The binder covers a surface of a 4Fe-4S ferredoxin formed largely by the start of the target chain, where three tryptophans lie among small polar and charged residues. A phenylalanine, an arginine and a histidine from further along the chain extend the patch, and two binder helices rest against it.

Target sequence: MGEAWLWSTWVKAGRLRNADVAIVAACLPFVNPKLYQEITRNKVVLLACPEREHSALYGKIASMIRSSRPRSITVVSIDGSPHCALLHASVNEAEYILDEGIPRRHSVVVDGEELREISPNAVRVARYLSIVEELIRKNPEALEELAKHSLEYRNSLARASKGDAPRA

Starting minibinder, 82 residues: NHYDRFEAKFEFQILQSAVYEFKEMREEGADEYDLRELLYEMKDLLDYIDFDFMKEYLTDEQYFAFMKFVNVAREFMDEYGV

Predicted starting complex, target first:
């Protein structure tokens, strides 16, 4: 049986009232079904794929919070996914619009295996590439860590070694 | 291929979610405006869906189930003149 999707969920749905809601990347049940079940236990689950949502995803999330008043929101995405930052940022923006918040937690699934909690500030910093650039310059070991996870980055290093200086 | 099978499953799940949500909304006494809004979303979804793609990348059993949900969605639309 399919799970509910954020896209089709009525913002006034009674099941959301005072519920612990999990907004979860739609790929997670396929990537790691065991971890998915653990994360979503005793929660109202809303699967999300930002690519399939209306462009103002943060607006729907804000309307849902205001209309249904859930008790909490847990946001879980796939680390390194192209849509990872957008899902988390949309929840941050929803809180900003409401000028109030409810308890919320943000997590990412690393390498399809490990659940790792992040702060809303990680999401905020990720939207400001100038700050990210400075952090990388001051902490070049972050690129060694990136290489453990990102095939795209490892491939970029291979191309650079053919005739150009390696990237820092 | 592998990504195409995921896409077909997501389209099916999204349609299922909308059909179940509509039923829940009616049980909870949602007004006609909210009901029609979801029906318009379902109509747009069905207009978007490539049925040949769905038949190719879903199993026969999944495709049969998918088409049952399509028919239910169309019945809801007909009921409300959508």
């Amino acid at each position: 049986m399919g799970e509910a999707w954020l896209w089709s969920t009525w913002v006034k749905a009674g099941r959301l009232r005072n519920a612990d809601v999990a907004i979860v990347a739609a790929c997670l049940p396929f990537v790691n079904p065991k971890l998915y079940q653990e994360i979503t236990r005793n929660k109202v689950v809303l699967l999300a794929c930002p690519e399939r949502e209306h462009s103002a995803l943060y607006g729907k999330i804000a309307s849902m919070i205001r209309s249904s008043r859930p008790r909490s929101i847990t946001v879980v995405s796939i680390d390194g996914s192209p849509h990872c930052a957008l899902l988390h940022a949309s929840v941050n923006e929803a809180e900003y619009i409401l000028d109030e918040g409810i308890p919320r937690r943000h997590s990412v699934v690393v390498d399809g295996e490990e659940l790792r909690e992040i702060s809303p500030n990680a999401v905020r910093v990720a939207r400001y590439l100038s700050i990210v650039e400075e952090l990388i310059r001051k902490n070049p070991e972050a690129l060694e860590e990136l290489a453990k996870h990102s095939l795209e980055y490892r491939n970029s290093l291979a191309r650079a070694s053919k005739g150009d200086a390696p990237r820092a | 291929n592998h990504y195409d099978r995921f896409e077909a499953k997501f389209e099916f799940q999204i349609l299922q979610s909308a059909v179940y949500e509509f039923k829940e909304m009616r049980e909870e006494g949602a007004d006609e405006y909210d009901l029609r809004e979801l029906l318009y979303e379902m109509k747009d979804l069905l207009d978007y869906i490539d049925f040949d793609f769905m038949k190719e990348y879903l199993t026969d059993e999944q495709y049969f189930a998918f088409m049952k949900f399509v028919n239910v969605a169309r019945e809801f639309m007909d009921e409300y003149g959508v």

All structures here are computed, and each verdict on binding is an assessment of a modelled interface rather than a measurement. Each round alters the best design so far, and its substitutions carry forward only if predicted binding improves.

## Round 1

What do the binder substitutions F10Y, Y20K and E21K do?

Prediction: Binding is greatly reduced. In the starting design, F10 nestles among target W5, A26, C27 and F30, Y20 touches target M1, and E21 forms a salt bridge with target R15. The variant cannot be placed reliably, but a hydroxyl in a nonpolar patch and a lysine facing arginine are plausible liabilities.

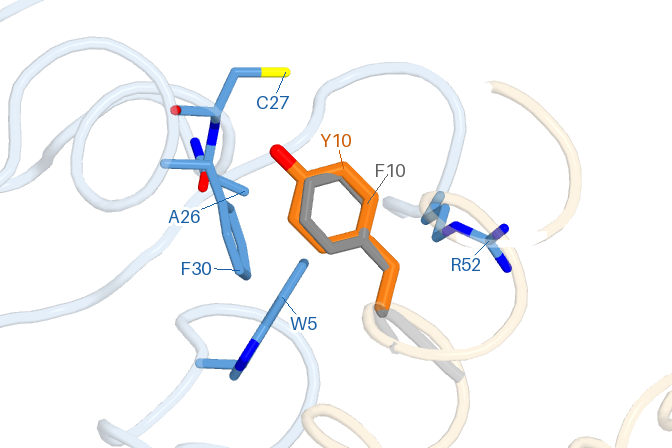
F10Y laid onto the earlier pose, with the old side chain gray, the new one orange, and target W5, A26, C27 and F30 blue. Here and below, any dashes link polar atoms that lie close in one sampled model; some don't hold up in repeat predictions, and the text doesn't count them.

## Round 2

How does the binder fare with E7K, S17K and E21R?

Prediction: The effect is strongly negative, with no dependable model of the complex. E7 has no regular partner, whereas S17 hydrogen-bonds to target S8 and the W5 backbone. Lysine may be too long for that site, and R21 may repel target R15.

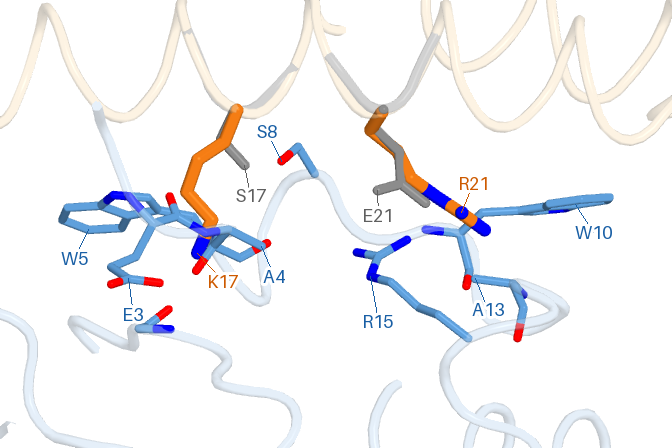
E21R and S17K laid onto the earlier pose, near target W5, S8 and R15.

## Round 3

What happens when F10Y accompanies S17E?

Prediction: Binding falls sharply, and the new contacts are uncertain. Both original side chains lie against target W5, so added bulk and polarity may disturb the fit around that ring.

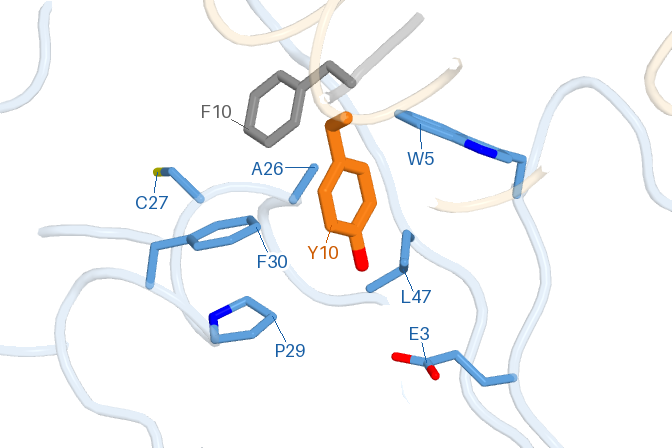
F10Y with target W5, A26, C27 and F30.

## Round 4

What follows from S17T and E21W?

Prediction: The pair is expected to diminish binding greatly, leaving the binder's placement unclear. Threonine keeps a hydroxyl but adds a methyl beside target A4 and W5. Tryptophan cannot reproduce E21's charge pairing with target R15 and may crowd the site.

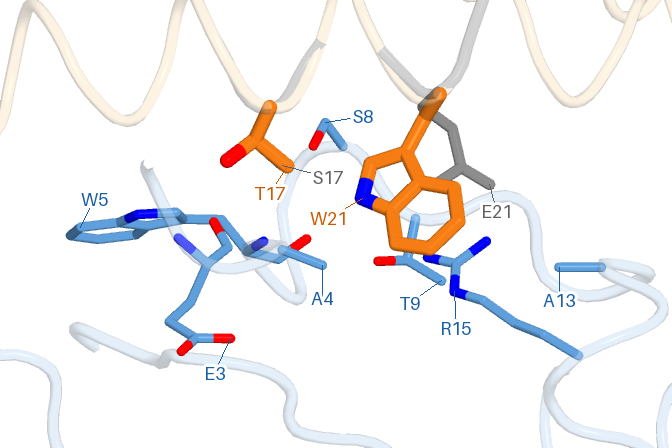
E21W and S17T laid onto the earlier pose, near target W5, S8 and R15.

## Round 5

How do F6Y, E21R and Y48V affect binding?

Prediction: The effect is large and negative. Beforehand, F6 leans on target F30 and Y48 only grazes target R52. No trustworthy arrangement emerges afterward; as in round 2, an arginine opposite target R15 is a suspect.

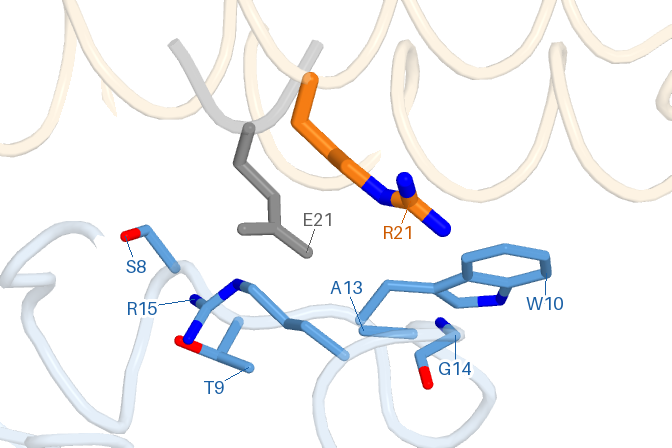
E21R with target T9, W10 and R15.

## Round 6

What about E11L, Q16S and D34I?

Prediction: Binding is much reduced, with no settled binding mode. Q16 makes no lasting contact, but E11 pairs with target R52, while D34 pairs with target K12 and hydrogen-bonds to target W10. Nonpolar replacements can form none of these bonds, which probably contributes.

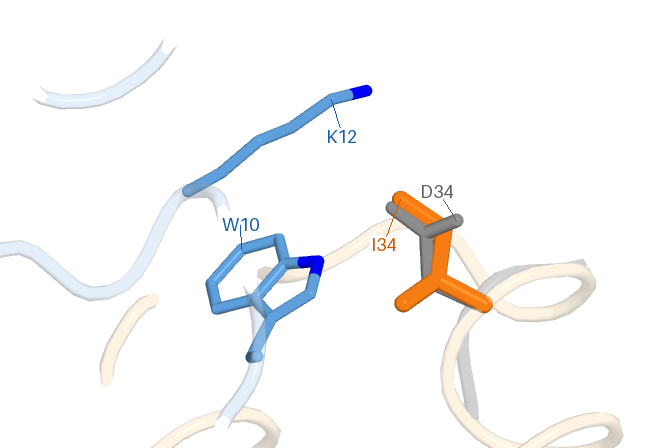
D34I laid onto the earlier pose, beside target W10 and K12.

## Round 7

What is the effect of F10L with Y20E?

Prediction: Binding is essentially unchanged, so the starting design stays. L10 keeps target W5 but loses A26, C27 and F30, and E20 still touches target M1. New contacts may compensate, including binder A18 against target W7 and a salt bridge from binder E24 to target R15.

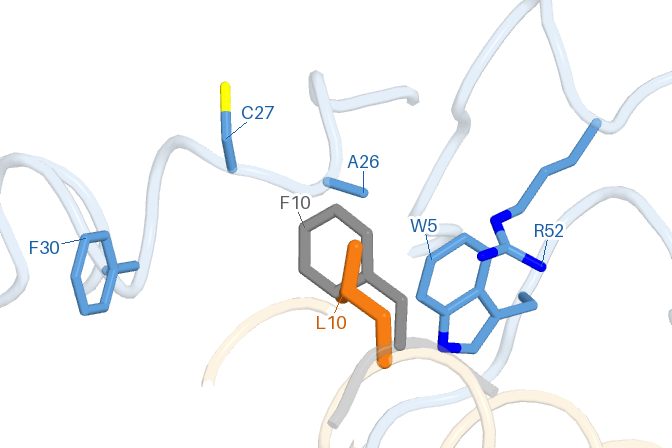
F10L with target W5, A26, C27 and F30.

## Round 8

Where do E21A, M25Q and L38A lead?

Prediction: Binding is reduced. A21 touches only target S8, giving up glutamate's hold on target T9, W10 and R15. Q25 stays against target W10, A38 no longer reaches target S8, and binder D34 loses its salt bridge. Binder E24 picks up target R15, apparently without making up the difference.

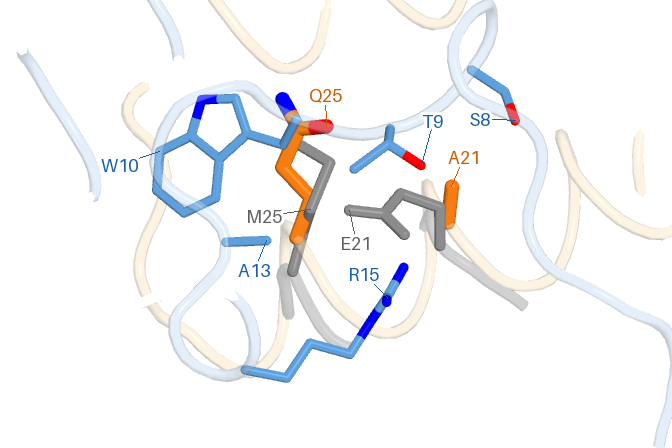
E21A and M25Q near target S8, W10 and R15.

## Round 9

What comes of I14M and L45V?

Prediction: Binding is greatly improved, and both substitutions carry forward. Their partners are the same as before: target W5, W7 and R52 for M14, and target W7 for V45. Elsewhere, binder K9, F10 and A18 gain contacts with target F30, R52 and W7, respectively. Flexible, unbranched methionine may let the helix settle more closely, though the credit belongs to the pair.

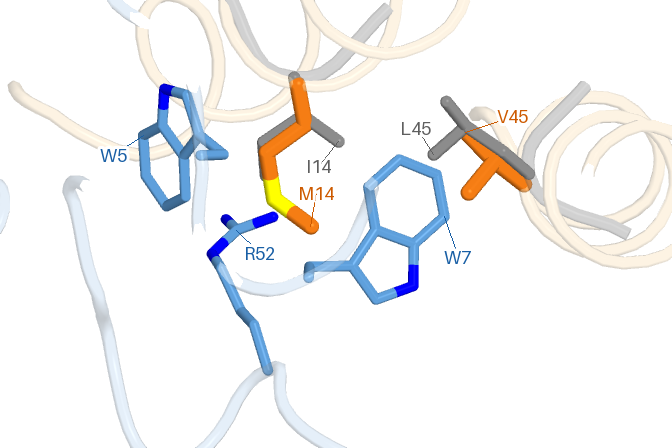
I14M and L45V with target W5, W7 and R52.

## Round 10

How does this design respond to F10M and E21N?

Prediction: Binding drops steeply. M10 retains target W5 and R52 but leaves A26, C27 and F30. N21 hydrogen-bonds to target S8 and R15, yet lacks the salt bridge and the bond to the target W10 backbone. The interface thus appears to loosen at two separate sites.

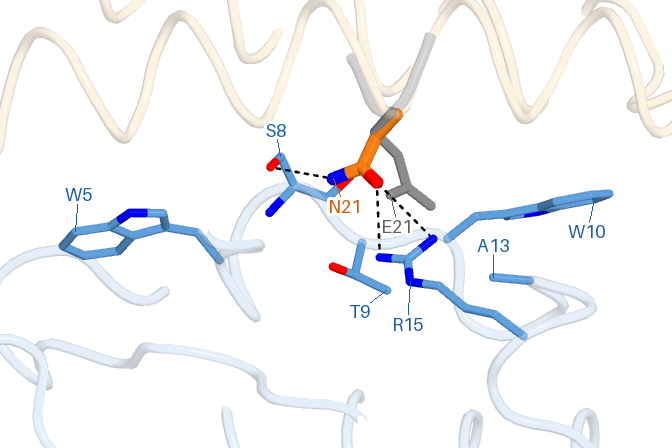
E21N with target S8, W10 and R15.

## Round 11

What do Q16R and V45F bring?

Prediction: The effect is positive, and both join the best design so far. R16 reaches target G2, where glutamine had no consistent contact, and its charge may suit nearby target E3. F45 replaces valine against target W7, plausibly offering a broader, aromatic face. Binder Q13 gains a hydrogen bond to target W5, while binder E7 loses a salt bridge with target R52.

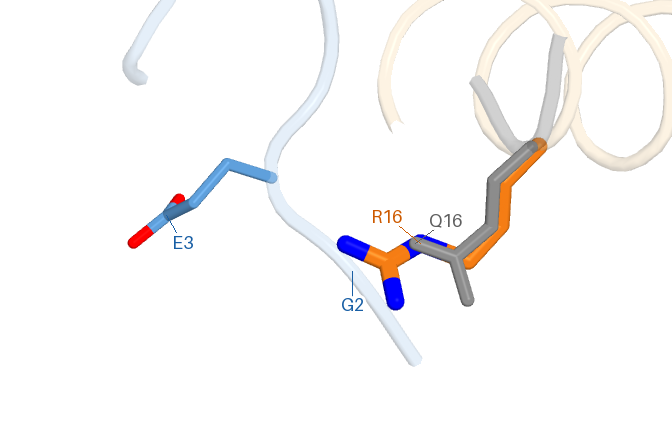
Q16R beside target G2 and E3.

## Round 12

What results from E21Q and E28K?

Prediction: Binding is severely reduced, and the complex cannot be modelled with confidence. Glutamine has glutamate's shape without its charge attraction to target R15. E28 had contacted target W10 and the G14 backbone, and lysine there may be unwelcome near target K12 and R15.

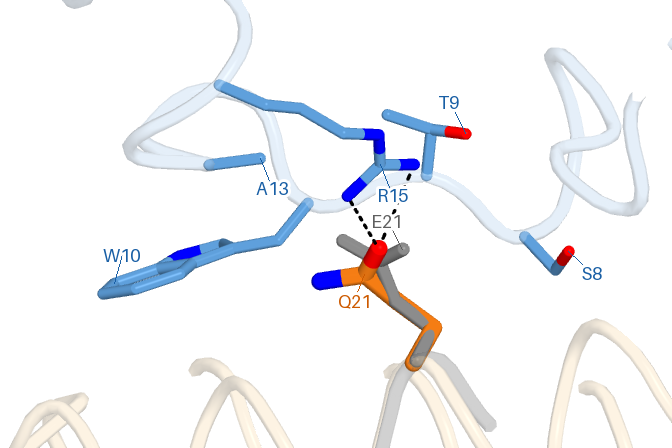
E21Q with target T9, W10 and R15.

## Round 13

How do M14W, A18N and E28Y play out?

Prediction: Together they are expected to diminish binding heavily. M14 and A18 both sit against target W7, and E28 against target W10. All three replacements are larger, so crowding is possible, but the variant's structure is too uncertain to show it.

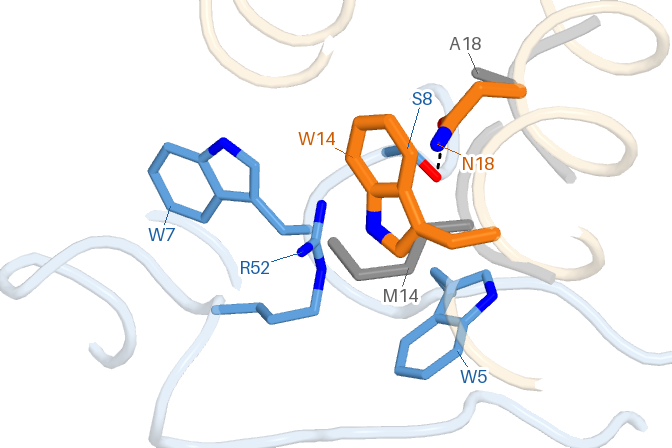
M14W and A18N near target W5, W7, S8 and R52.

## Round 14

What changes with F6M, E7Q and K9M?

Prediction: The trio is expected to boost binding and is kept. M6 touches target C27 as well as F30, and M9 keeps lysine's contact with target F30 without the charge. Q7 hydrogen-bonds to target R52, which E7 only brushed. The pliable methionines may suit this nonpolar patch, though no single substitution is isolated.

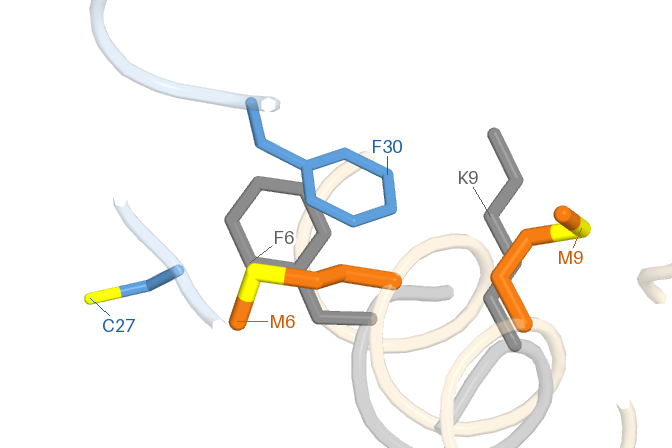
F6M and K9M with target C27 and F30.

## Round 15

What if E21G is combined with L38V?

Prediction: The effect is negative. Glycine gives up the bonds to target R15 and the W10 backbone, and the shorter V38 loses target S8. Binder E28 and D34 also part from target W10, suggesting that this end of the interface loosens.

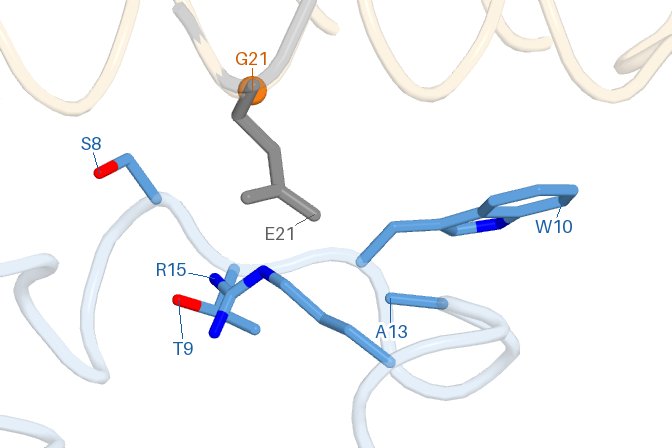
E21G with target S8, W10 and R15.

## Round 16

How does binding respond to Q13V and S17A?

Prediction: It is reduced. Both new residues still touch target W5, but their side chains cannot hydrogen-bond. Q13's bond to target W5 and S17's bonds to target S8 and the W5 backbone disappear, suggesting that nonpolar contact alone is a poor substitute.

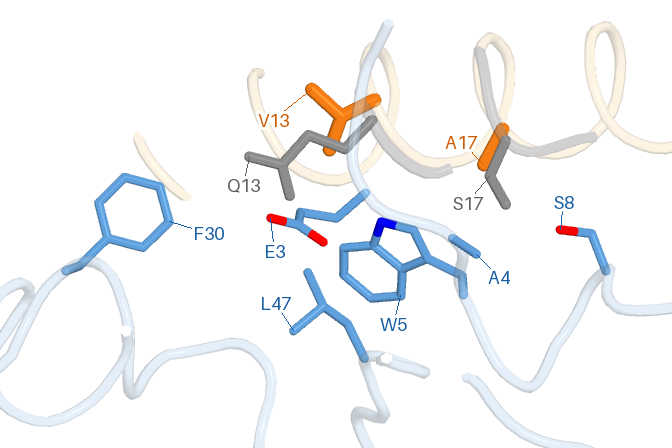
S17A and Q13V near target A4, W5 and S8.

## Round 17

What do Q7M and A18G do?

Prediction: They are expected to diminish binding. M7 lies against target R52 without glutamine's hydrogen bond. G18 loses target W7, only skims target S8, and may make the helix less stable. Gains elsewhere, such as a hydrogen bond from binder Y3 to target E51, seem insufficient.

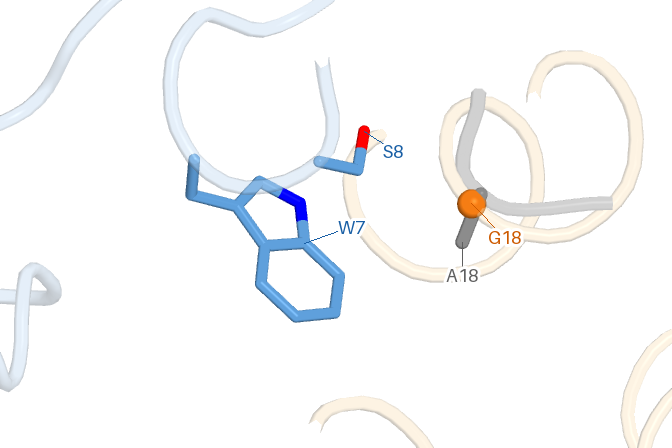
A18G beside target W7 and S8.

## What this target wants

The best design overall comes from round 14. It carries F6M, E7Q, K9M, I14M, Q16R and L45F, and its predicted binding is greatly improved over the start.

Final sequence: NHYDRMQAMFEFQMLRSAVYEFKEMREEGADEYDLRELLYEMKDFLDYIDFDFMKEYLTDEQYFAFMKFVNVAREFMDEYGV

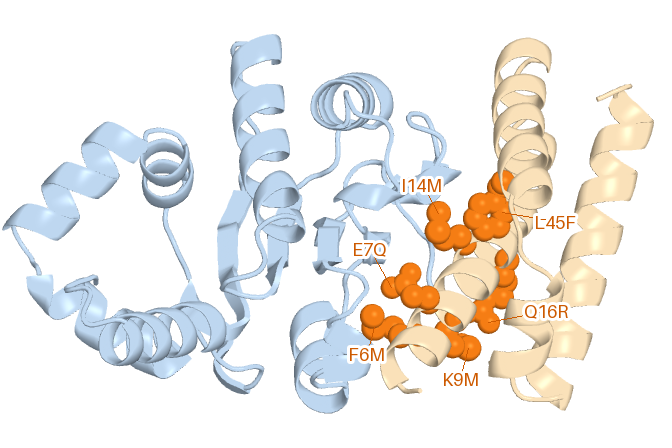
The final complex, with the target pale blue, the binder pale orange, and side chains that differ from the start as orange spheres.

The predictions favor a nonpolar face over the target's aromatic rings: binder M6, M9 and F10 around target F30, binder F10 and M14 on target W5, and binder M14, A18 and F45 on target W7. Leucine appears tolerable at binder position 10, at least alongside Y20E.

They also favor well-placed polar groups. Binder Q13 and S17 hydrogen-bond around target W5, binder Q7 bonds to target R52, and binder R16 forms a salt bridge with target E3 in the final model. The binder's acidic E11, E21 and D34 meet target R52, R15 and K12, respectively.

Because substitutions always come in groups, lessons about single positions remain inferences. Still, every variant that replaces binder S17 or E21 has reduced predicted binding. The models favor keeping both, and avoiding tyrosine at binder position 10, much larger side chains at 14 and 18, glycine at 18, a shorter side chain at 38, and positive charge facing target R15.